The target was the bacterial CRISPR-associated endoribonuclease Cas2: MFIVVSYDIKEDNRRLKVFKTLKNFGQWVQFSVFECNLSKIDYLKMRARLEELIKPEEGDSIRFYFLCEIDIKKIERIGGTQPLPEEAIIL

The starting design was an antibody Fv: VH: QITLKESGPTLVKPTQTLTLTCTVSGFSLTDDIVNWIRQPPGKALEWLGVIRITGNKNYNAAFMSRLTITKDNSKNQVVLTMNNMDPVDTATYYCAREYFDYDDDIIDYWGQGTLVTVSS VL: DIQMTQSPSSLSASVGDRVTITCKASQDILEIDAWYQQKPGKAPKLLIYDTSKRHTGVPDRFSGSGYGTDFTFTISSLQPEDIATYFCQQDYELPVTFGQGTKLEIK

In silico complex, binder last:
Amino acid sequence: MFIVVSYDIKEDNRRLKVFKTLKNFGQWVQFSVFECNLSKIDYLKMRARLEELIKPEEGDSIRFYFLCEIDIKKIERIGGTQPLPEEAIIL
Amino acid sequence: QITLKESGPTLVKPTQTLTLTCTVSGFSLTDDIVNWIRQPPGKALEWLGVIRITGNKNYNAAFMSRLTITKDNSKNQVVLTMNNMDPVDTATYYCAREYFDYDDDIIDYWGQGTLVTVSS
Amino acid sequence: DIQMTQSPSSLSASVGDRVTITCKASQDILEIDAWYQQKPGKAPKLLIYDTSKRHTGVPDRFSGSGYGTDFTFTISSLQPEDIATYFCQQDYELPVTFGQGTKLEIK
């Protein structure tokens, strides 16, 4: 499953913990954005940990965008490092 | 009991490839993360890289061209490969577990380390 | 890369003394990830994480504090078994970096 994760976390320490959690599951591509390729089991682990960390009542949000193969091929990037997810995930 | 143990050669010649194996016990490589860290004699610790639960890796840019980290979850093994060894790479090499929970993300248990000497 | 600068490089103290070691980050890291104890010929042992939290089994005499760039590690009453080198660590951004260490000796 290829997933783009975008987050908006209000408190600095909570935001750092969300960032460190996402490093364990995916590739940091830019501020508050990760690209992940996960089995369903690893996705559920990631989601459960993120749900424990965030406080939606304080304005925190996370978005999960699931992309199919065709949409992955259409991703366009201006600037930054060429992401590993497409090739690293296959390997 | 959580343990990590580094194994491999203790003496390598310049230009040779170093391969070290970290054998882990007391935790699963599907749940926790392994880092490789070295300490040159009398110097500060240097982080080499990490392999994460999904198999994703990050390497220290200073070593990235020579460094490969792999794992086999079923064998409880993490393998460090470092090409083109030089006498400056003489150090004690550690593998260390990074415990990862919703509140905590810490390197908490280290292997005993193995001294690797690079000399003619 | 984030540089972690420890002070002092070494110190000598008596049993029962209060010992203070500092770590300064080259940029704001919010929290410091860890303080380790390393005895000669041994691997590092985690004492303090997330600036002030004691790892399991770590005695109460060990404590940590700070925020941002300046962090402090304290031994409230030095014991003979506390002879070691102490290191700080950040993992705010990669590469993970460590302080150069503070060697603690008993007078």

The site was mostly helical and lay mainly along Cas2 Asp12 to Gly26 and Leu38 to Leu53. It mixed basic side chains (Lys17, Lys20, Lys23, Lys45, Arg49) with acidic ones, the polar Asn24 and a hydrophobic patch around Phe25. Binder residues are marked VH or VL, and numbering is sequential along each chain. All structures and outcomes described here were computed, and none was measured in an experiment.

Trial 1, VH p.Ile106Pro in CDR-H3, ranked about the same as the starting design, which remained the current lead. Neither residue made a steady contact with Cas2. Proline restricts the backbone, but this part of the loop apparently accepted that without profiting from it.

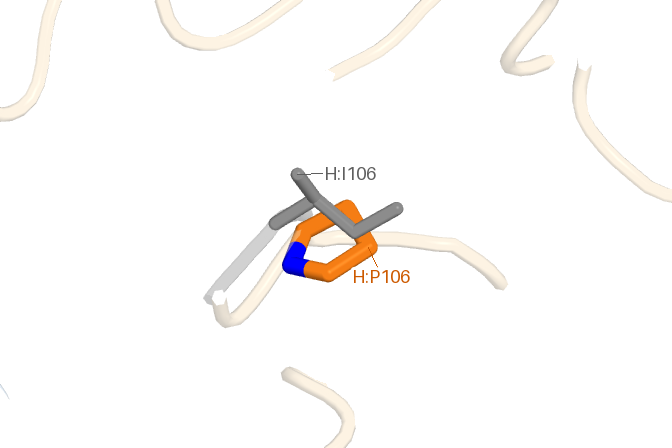
VH p.Ile106Pro is shown with the old side chain in gray and the new in orange, with no Cas2 residue (otherwise blue) near enough to draw. Throughout, dashed lines are the polar contacts of just the one model drawn; only those that persist from model to model count as bonds in the text.

Trial 2, VL p.Leu30Gln in CDR-L1, ranked worse. The leucine had rested against Cas2 Asp12, whereas the glutamine variant could not be placed reliably. Losing nonpolar surface may have hurt, but there were no dependable new contacts to support that reading.

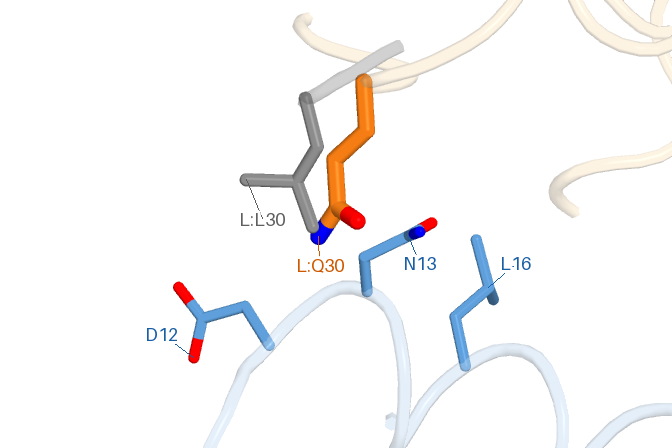
VL p.Leu30Gln is shown with Cas2 Asp12, Asn13 and Leu16.

In trial 3, VH p.Tyr102Val in CDR-H3 left the ranking essentially unchanged. Tyrosine had lain against Cas2 Glu52, and valine touched both Glu52 and Leu53, while VL Leu30 picked up Cas2 Leu16. The aromatic ring seemed dispensable, though a small branched side chain offered no advantage.

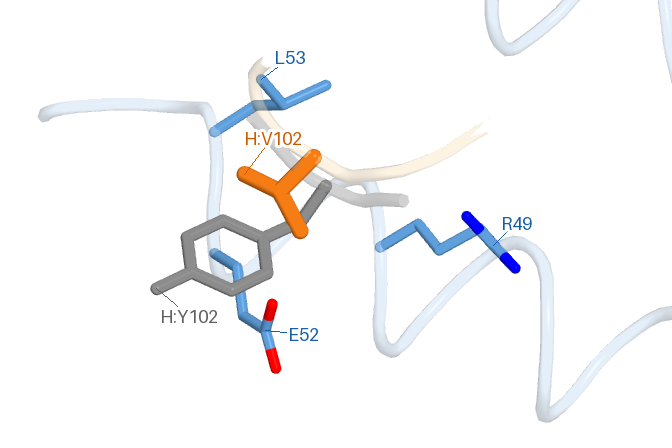
VH p.Tyr102Val is shown beside Cas2 Arg49, Glu52 and Leu53.

Trial 4, VH p.Thr54Val in CDR-H2, was predicted to bind more tightly and became the current lead. Valine kept threonine's contacts with Cas2 Phe25 and Asp42 and added Leu38. Exchanging a hydroxyl for a methyl preserves the branched shape, and probably suited the hydrophobic patch better. Nearby, VH Asn56 took over from VH Arg52 in hydrogen bonding to the Cas2 Lys23 backbone, and in CDR-H3, VH Tyr102 gained contact with Cas2 Arg49.

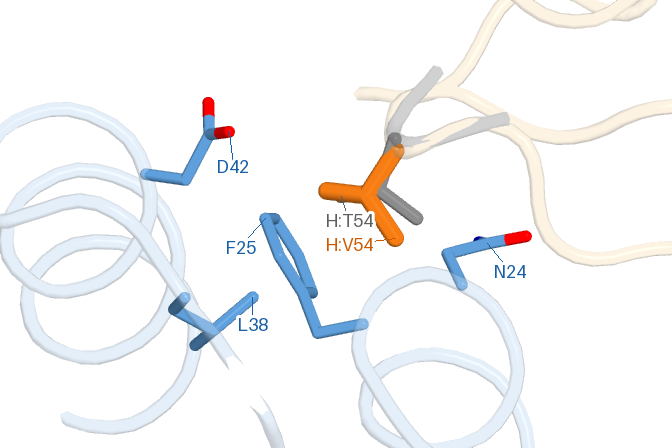
VH p.Thr54Val is shown among Cas2 Asn24, Phe25, Leu38 and Asp42.

With VL p.Thr51Ala in CDR-L2, trial 5 ranked worse than the current lead. Neither residue steadily touched Cas2, so the effect was presumably indirect. The salt bridge from VL Asp33 to Cas2 Lys20 disappeared, and VH Tyr102 shifted from Cas2 Arg49 to Leu53. New packing of VH Asp105 against Cas2 Lys20 and VL Ile32 against Cas2 Leu16 apparently did not compensate. The threonine may have helped position neighboring loops.

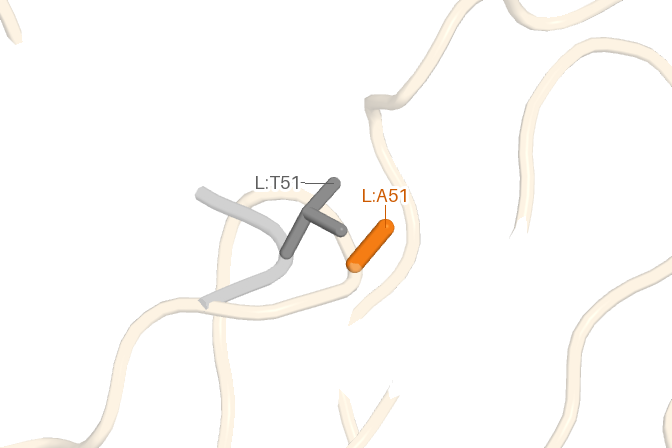
VL p.Thr51Ala is shown with no Cas2 residue close enough to draw.

Trial 6 introduced VH p.Val54Tyr and ranked far worse. Valine had fitted against Cas2 Phe25, Leu38 and Asp42, but the tyrosine variant gave no trustworthy binding arrangement. A plausible inference was that the ring was too large for a space that accommodated valine or threonine.

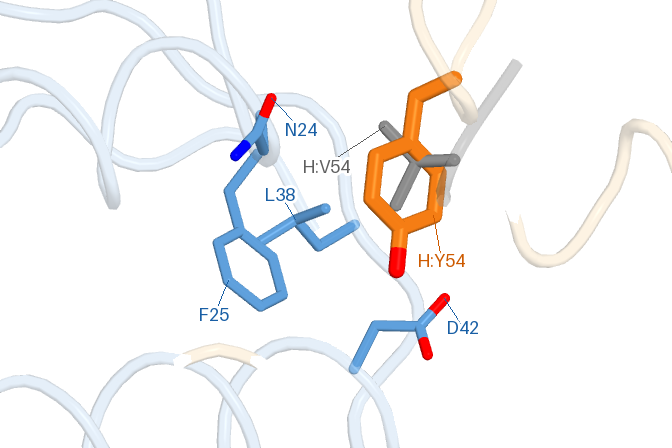
VH p.Val54Tyr is shown with Cas2 Asn24, Phe25, Leu38 and Asp42.

Trial 7, VH p.Tyr102Thr, came out level with the current lead and was not kept. Tyrosine had contacted Cas2 Ala48, Arg49 and Glu52; threonine traded Ala48 for Leu53 and hydrogen bonded to Glu52. VH Arg52 also regained its bond to the Cas2 Lys23 backbone. Interface hydrogen bonds replace bonds to water, which may explain why these brought no net gain.

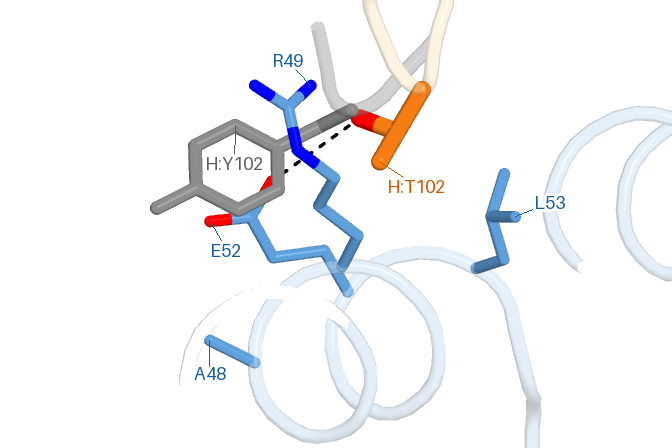
VH p.Tyr102Thr is shown beside Cas2 Ala48, Arg49, Glu52 and Leu53.

In trial 8, VH p.Asp103Leu in CDR-H3 made no real difference to the ranking. Aspartate had only grazed Cas2 Lys17 and Leu53. Leucine made a backbone hydrogen bond to Lys17, while the one from VH Thr30 to Cas2 Lys45 was lost. The new bond did not require a leucine side chain, and the aspartate stayed.

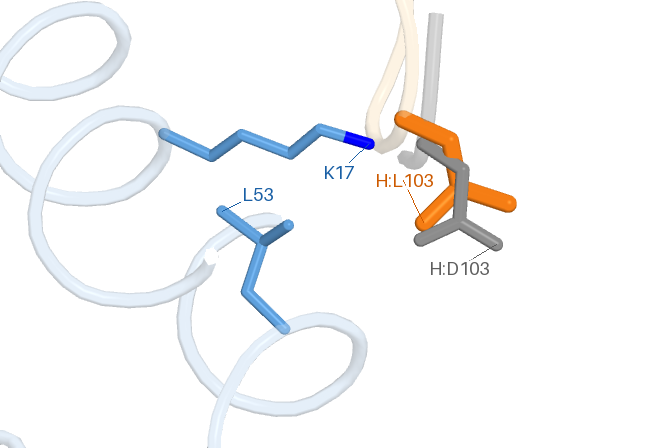
VH p.Asp103Leu is shown with Cas2 Lys17 and Leu53.

Trial 9, VH p.Asn58Leu in CDR-H2, was predicted to bind far more weakly. The asparagine had no steady contact with Cas2, and the variant's placement was uncertain, so contacts did not explain the drop. The polar side chain might have supported the shape of the loop.

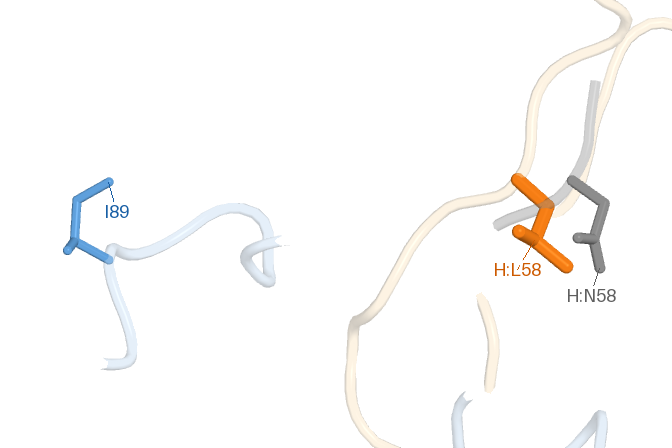
VH p.Asn58Leu is shown near Cas2 Ile89.

For trial 10, the replacement was VH p.Asp105Gln in CDR-H3, which ranked better and was carried forward. Aspartate had only brushed Cas2 Lys20, whereas glutamine hydrogen bonded to Cas2 Asn24. VL Leu30 also gained contact with Cas2 Leu16. Glutamine is longer, and its amide can both donate and accept hydrogen bonds. That reach probably mattered more than a negative charge that had formed no steady salt bridge.

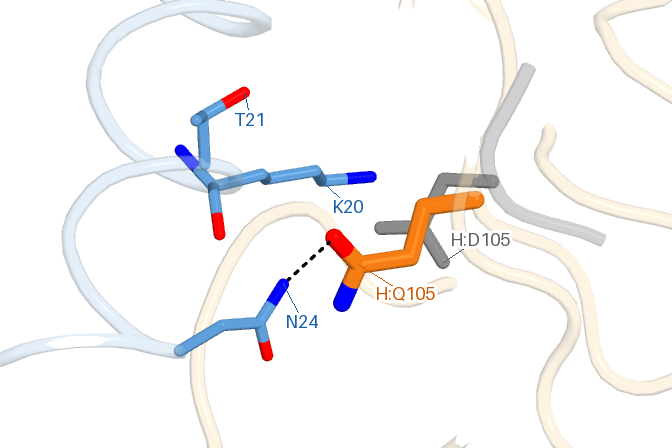
VH p.Asp105Gln is shown with Cas2 Lys20, Thr21 and Asn24.

Trial 11, VL p.Glu93Leu in CDR-L3, ranked on a par with the current lead and was set aside. Glutamate had no steady partner on the target, while leucine reached Cas2 Trp28. Meanwhile, VH Asp31 lost its salt bridge to Cas2 Lys45, and VH Tyr102 lost Cas2 Ala48. These losses may have offset the new hydrophobic contact.

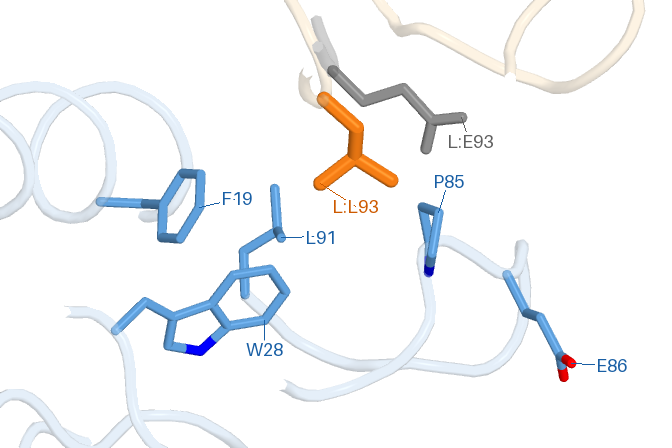
VL p.Glu93Leu is shown among Cas2 Phe19, Trp28, Pro85, Glu86 and Leu91.

The charge reversal VL p.Glu31Lys in CDR-L1, trial 12, left the ranking much as it was. Both side chains only skimmed Cas2 Asn13, and VH Tyr102 again lost Cas2 Ala48. Charge seemed to count for little at this edge of the interface, and the glutamate remained.

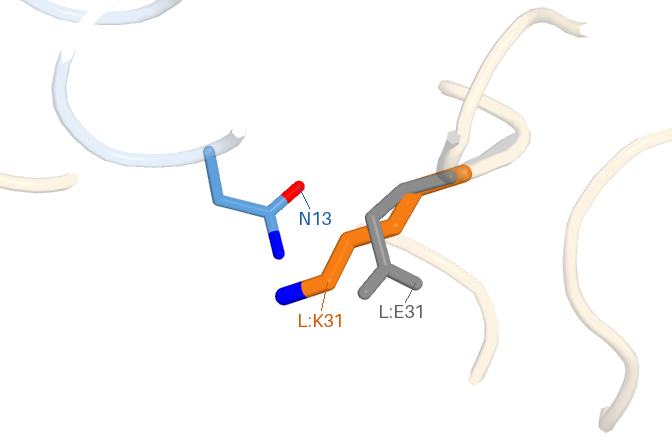
VL p.Glu31Lys is shown beside Cas2 Asn13.

Trial 13, VH p.Val54Gln, was predicted to bind more weakly. Glutamine retained the contacts with Cas2 Phe25, Leu38 and Asp42 and even hydrogen bonded to Asp42, although VL Leu30 lost Cas2 Leu16. Holding a flexible polar group against a hydrophobic patch probably cost more than the bond returned. Together with threonine and tyrosine, this suggested that the position favored a side chain both small and nonpolar.

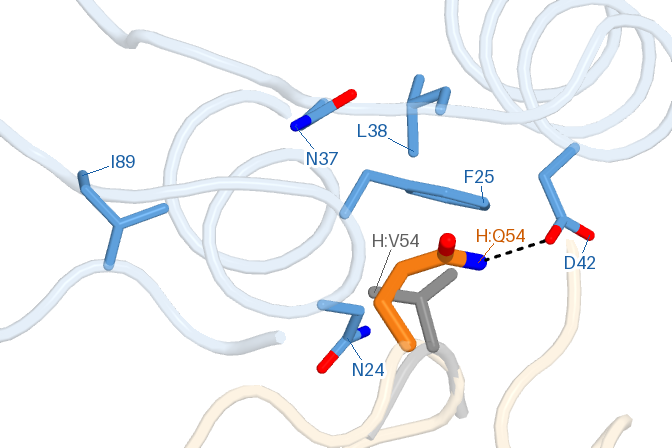
VH p.Val54Gln is shown among Cas2 Asn24, Phe25, Asn37, Leu38, Asp42 and Ile89.

In trial 14, VH p.Asp101Gly in CDR-H3 ranked better and joined the current lead. Despite its complementary charge, aspartate had made only marginal contact with Cas2 Arg49, while glycine formed a backbone hydrogen bond to it. VH Gln105 now lay against Cas2 Lys20 and bonded to its backbone, and VH Ile33 met Cas2 Asn24. The salt bridge from VH Asp31 to Cas2 Lys45 was lost, as was the contact of VH Tyr102 with Cas2 Ala48. Glycine allows backbone angles that other residues disfavor, so it may have let the loop settle more closely against the helices.

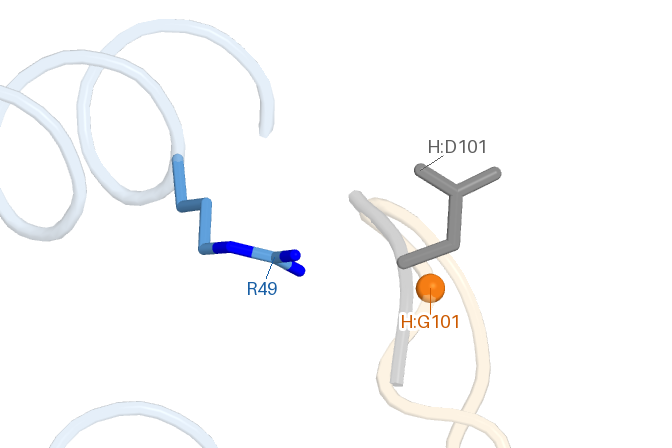
VH p.Asp101Gly is shown with Cas2 Arg49.

Trial 15 repeated VH p.Tyr102Thr, now next to the glycine, and ranked about the same, so tyrosine stayed. Tyrosine had touched Cas2 Arg49 and Glu52, whereas threonine touched Glu52 and Leu53 and hydrogen bonded to Glu52. Even in the altered loop, these appeared to be equivalent ways of covering the helix.

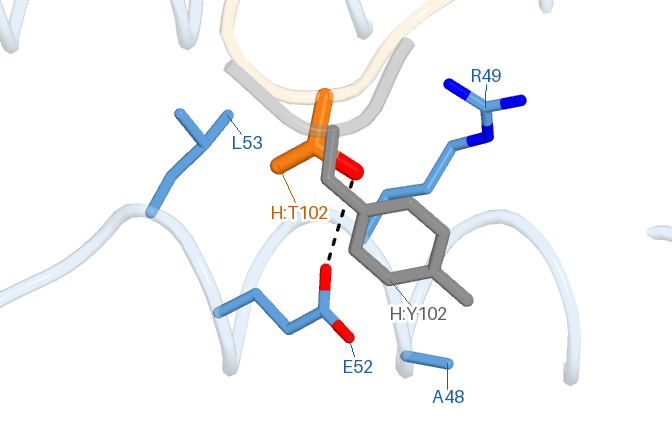
VH p.Tyr102Thr is shown with Cas2 Ala48, Arg49, Glu52 and Leu53.

The best design carried VH p.Thr54Val, VH p.Asp105Gln and VH p.Asp101Gly. It ranked far better than the start, and its interface was predicted with confidence. Its sequence was: VH: QITLKESGPTLVKPTQTLTLTCTVSGFSLTDDIVNWIRQPPGKALEWLGVIRIVGNKNYNAAFMSRLTITKDNSKNQVVLTMNNMDPVDTATYYCAREYFGYDDQIIDYWGQGTLVTVSS VL: DIQMTQSPSSLSASVGDRVTITCKASQDILEIDAWYQQKPGKAPKLLIYDTSKRHTGVPDRFSGSGYGTDFTFTISSLQPEDIATYFCQQDYELPVTFGQGTKLEIK

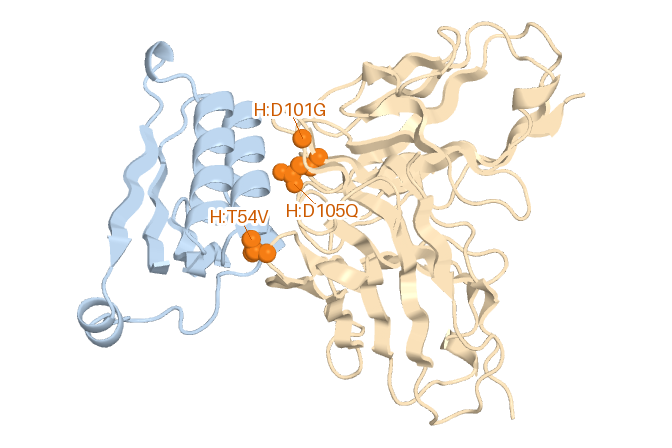
The whole final complex is shown with Cas2 in pale blue, the binder in pale orange and the side chains that differ from the start as orange spheres.

Overall, the predictions favored hydrophobic cover for Cas2 Phe25, supplied by VH Ile53, Val54 and Phe100, with a compact nonpolar residue at VH 54. In CDR-H3 they favored glycine at VH 101, for a backbone bond to Cas2 Arg49, and a long neutral amide at VH 105, reaching Cas2 Lys20 and Asn24. Around these, VH Arg52 hydrogen bonded to Cas2 Asn24, and VL Leu30 and Tyr92 covered Cas2 Leu16. VL Asp33 and VH Asp103 paired with Cas2 Lys20 and Lys17, respectively, though leucine had earlier done as well at VH 103. VH Arg52, Ile53 and Phe100 and VL Asp33 and Tyr92 were never replaced, so their roles rested on modelled contacts alone.

The predictions disfavored bulky or polar side chains at VH 54 and glutamine at VL 30. They also went against alanine at VL 51 and leucine at VH 58, although the original residues there made no steady target contact. VH 102 and 106 and VL 31 and 93 tolerated the replacements tried without benefit. Basic as much of this site was, the predictions favored a close fit over acidic side chains that merely sat near a positive charge.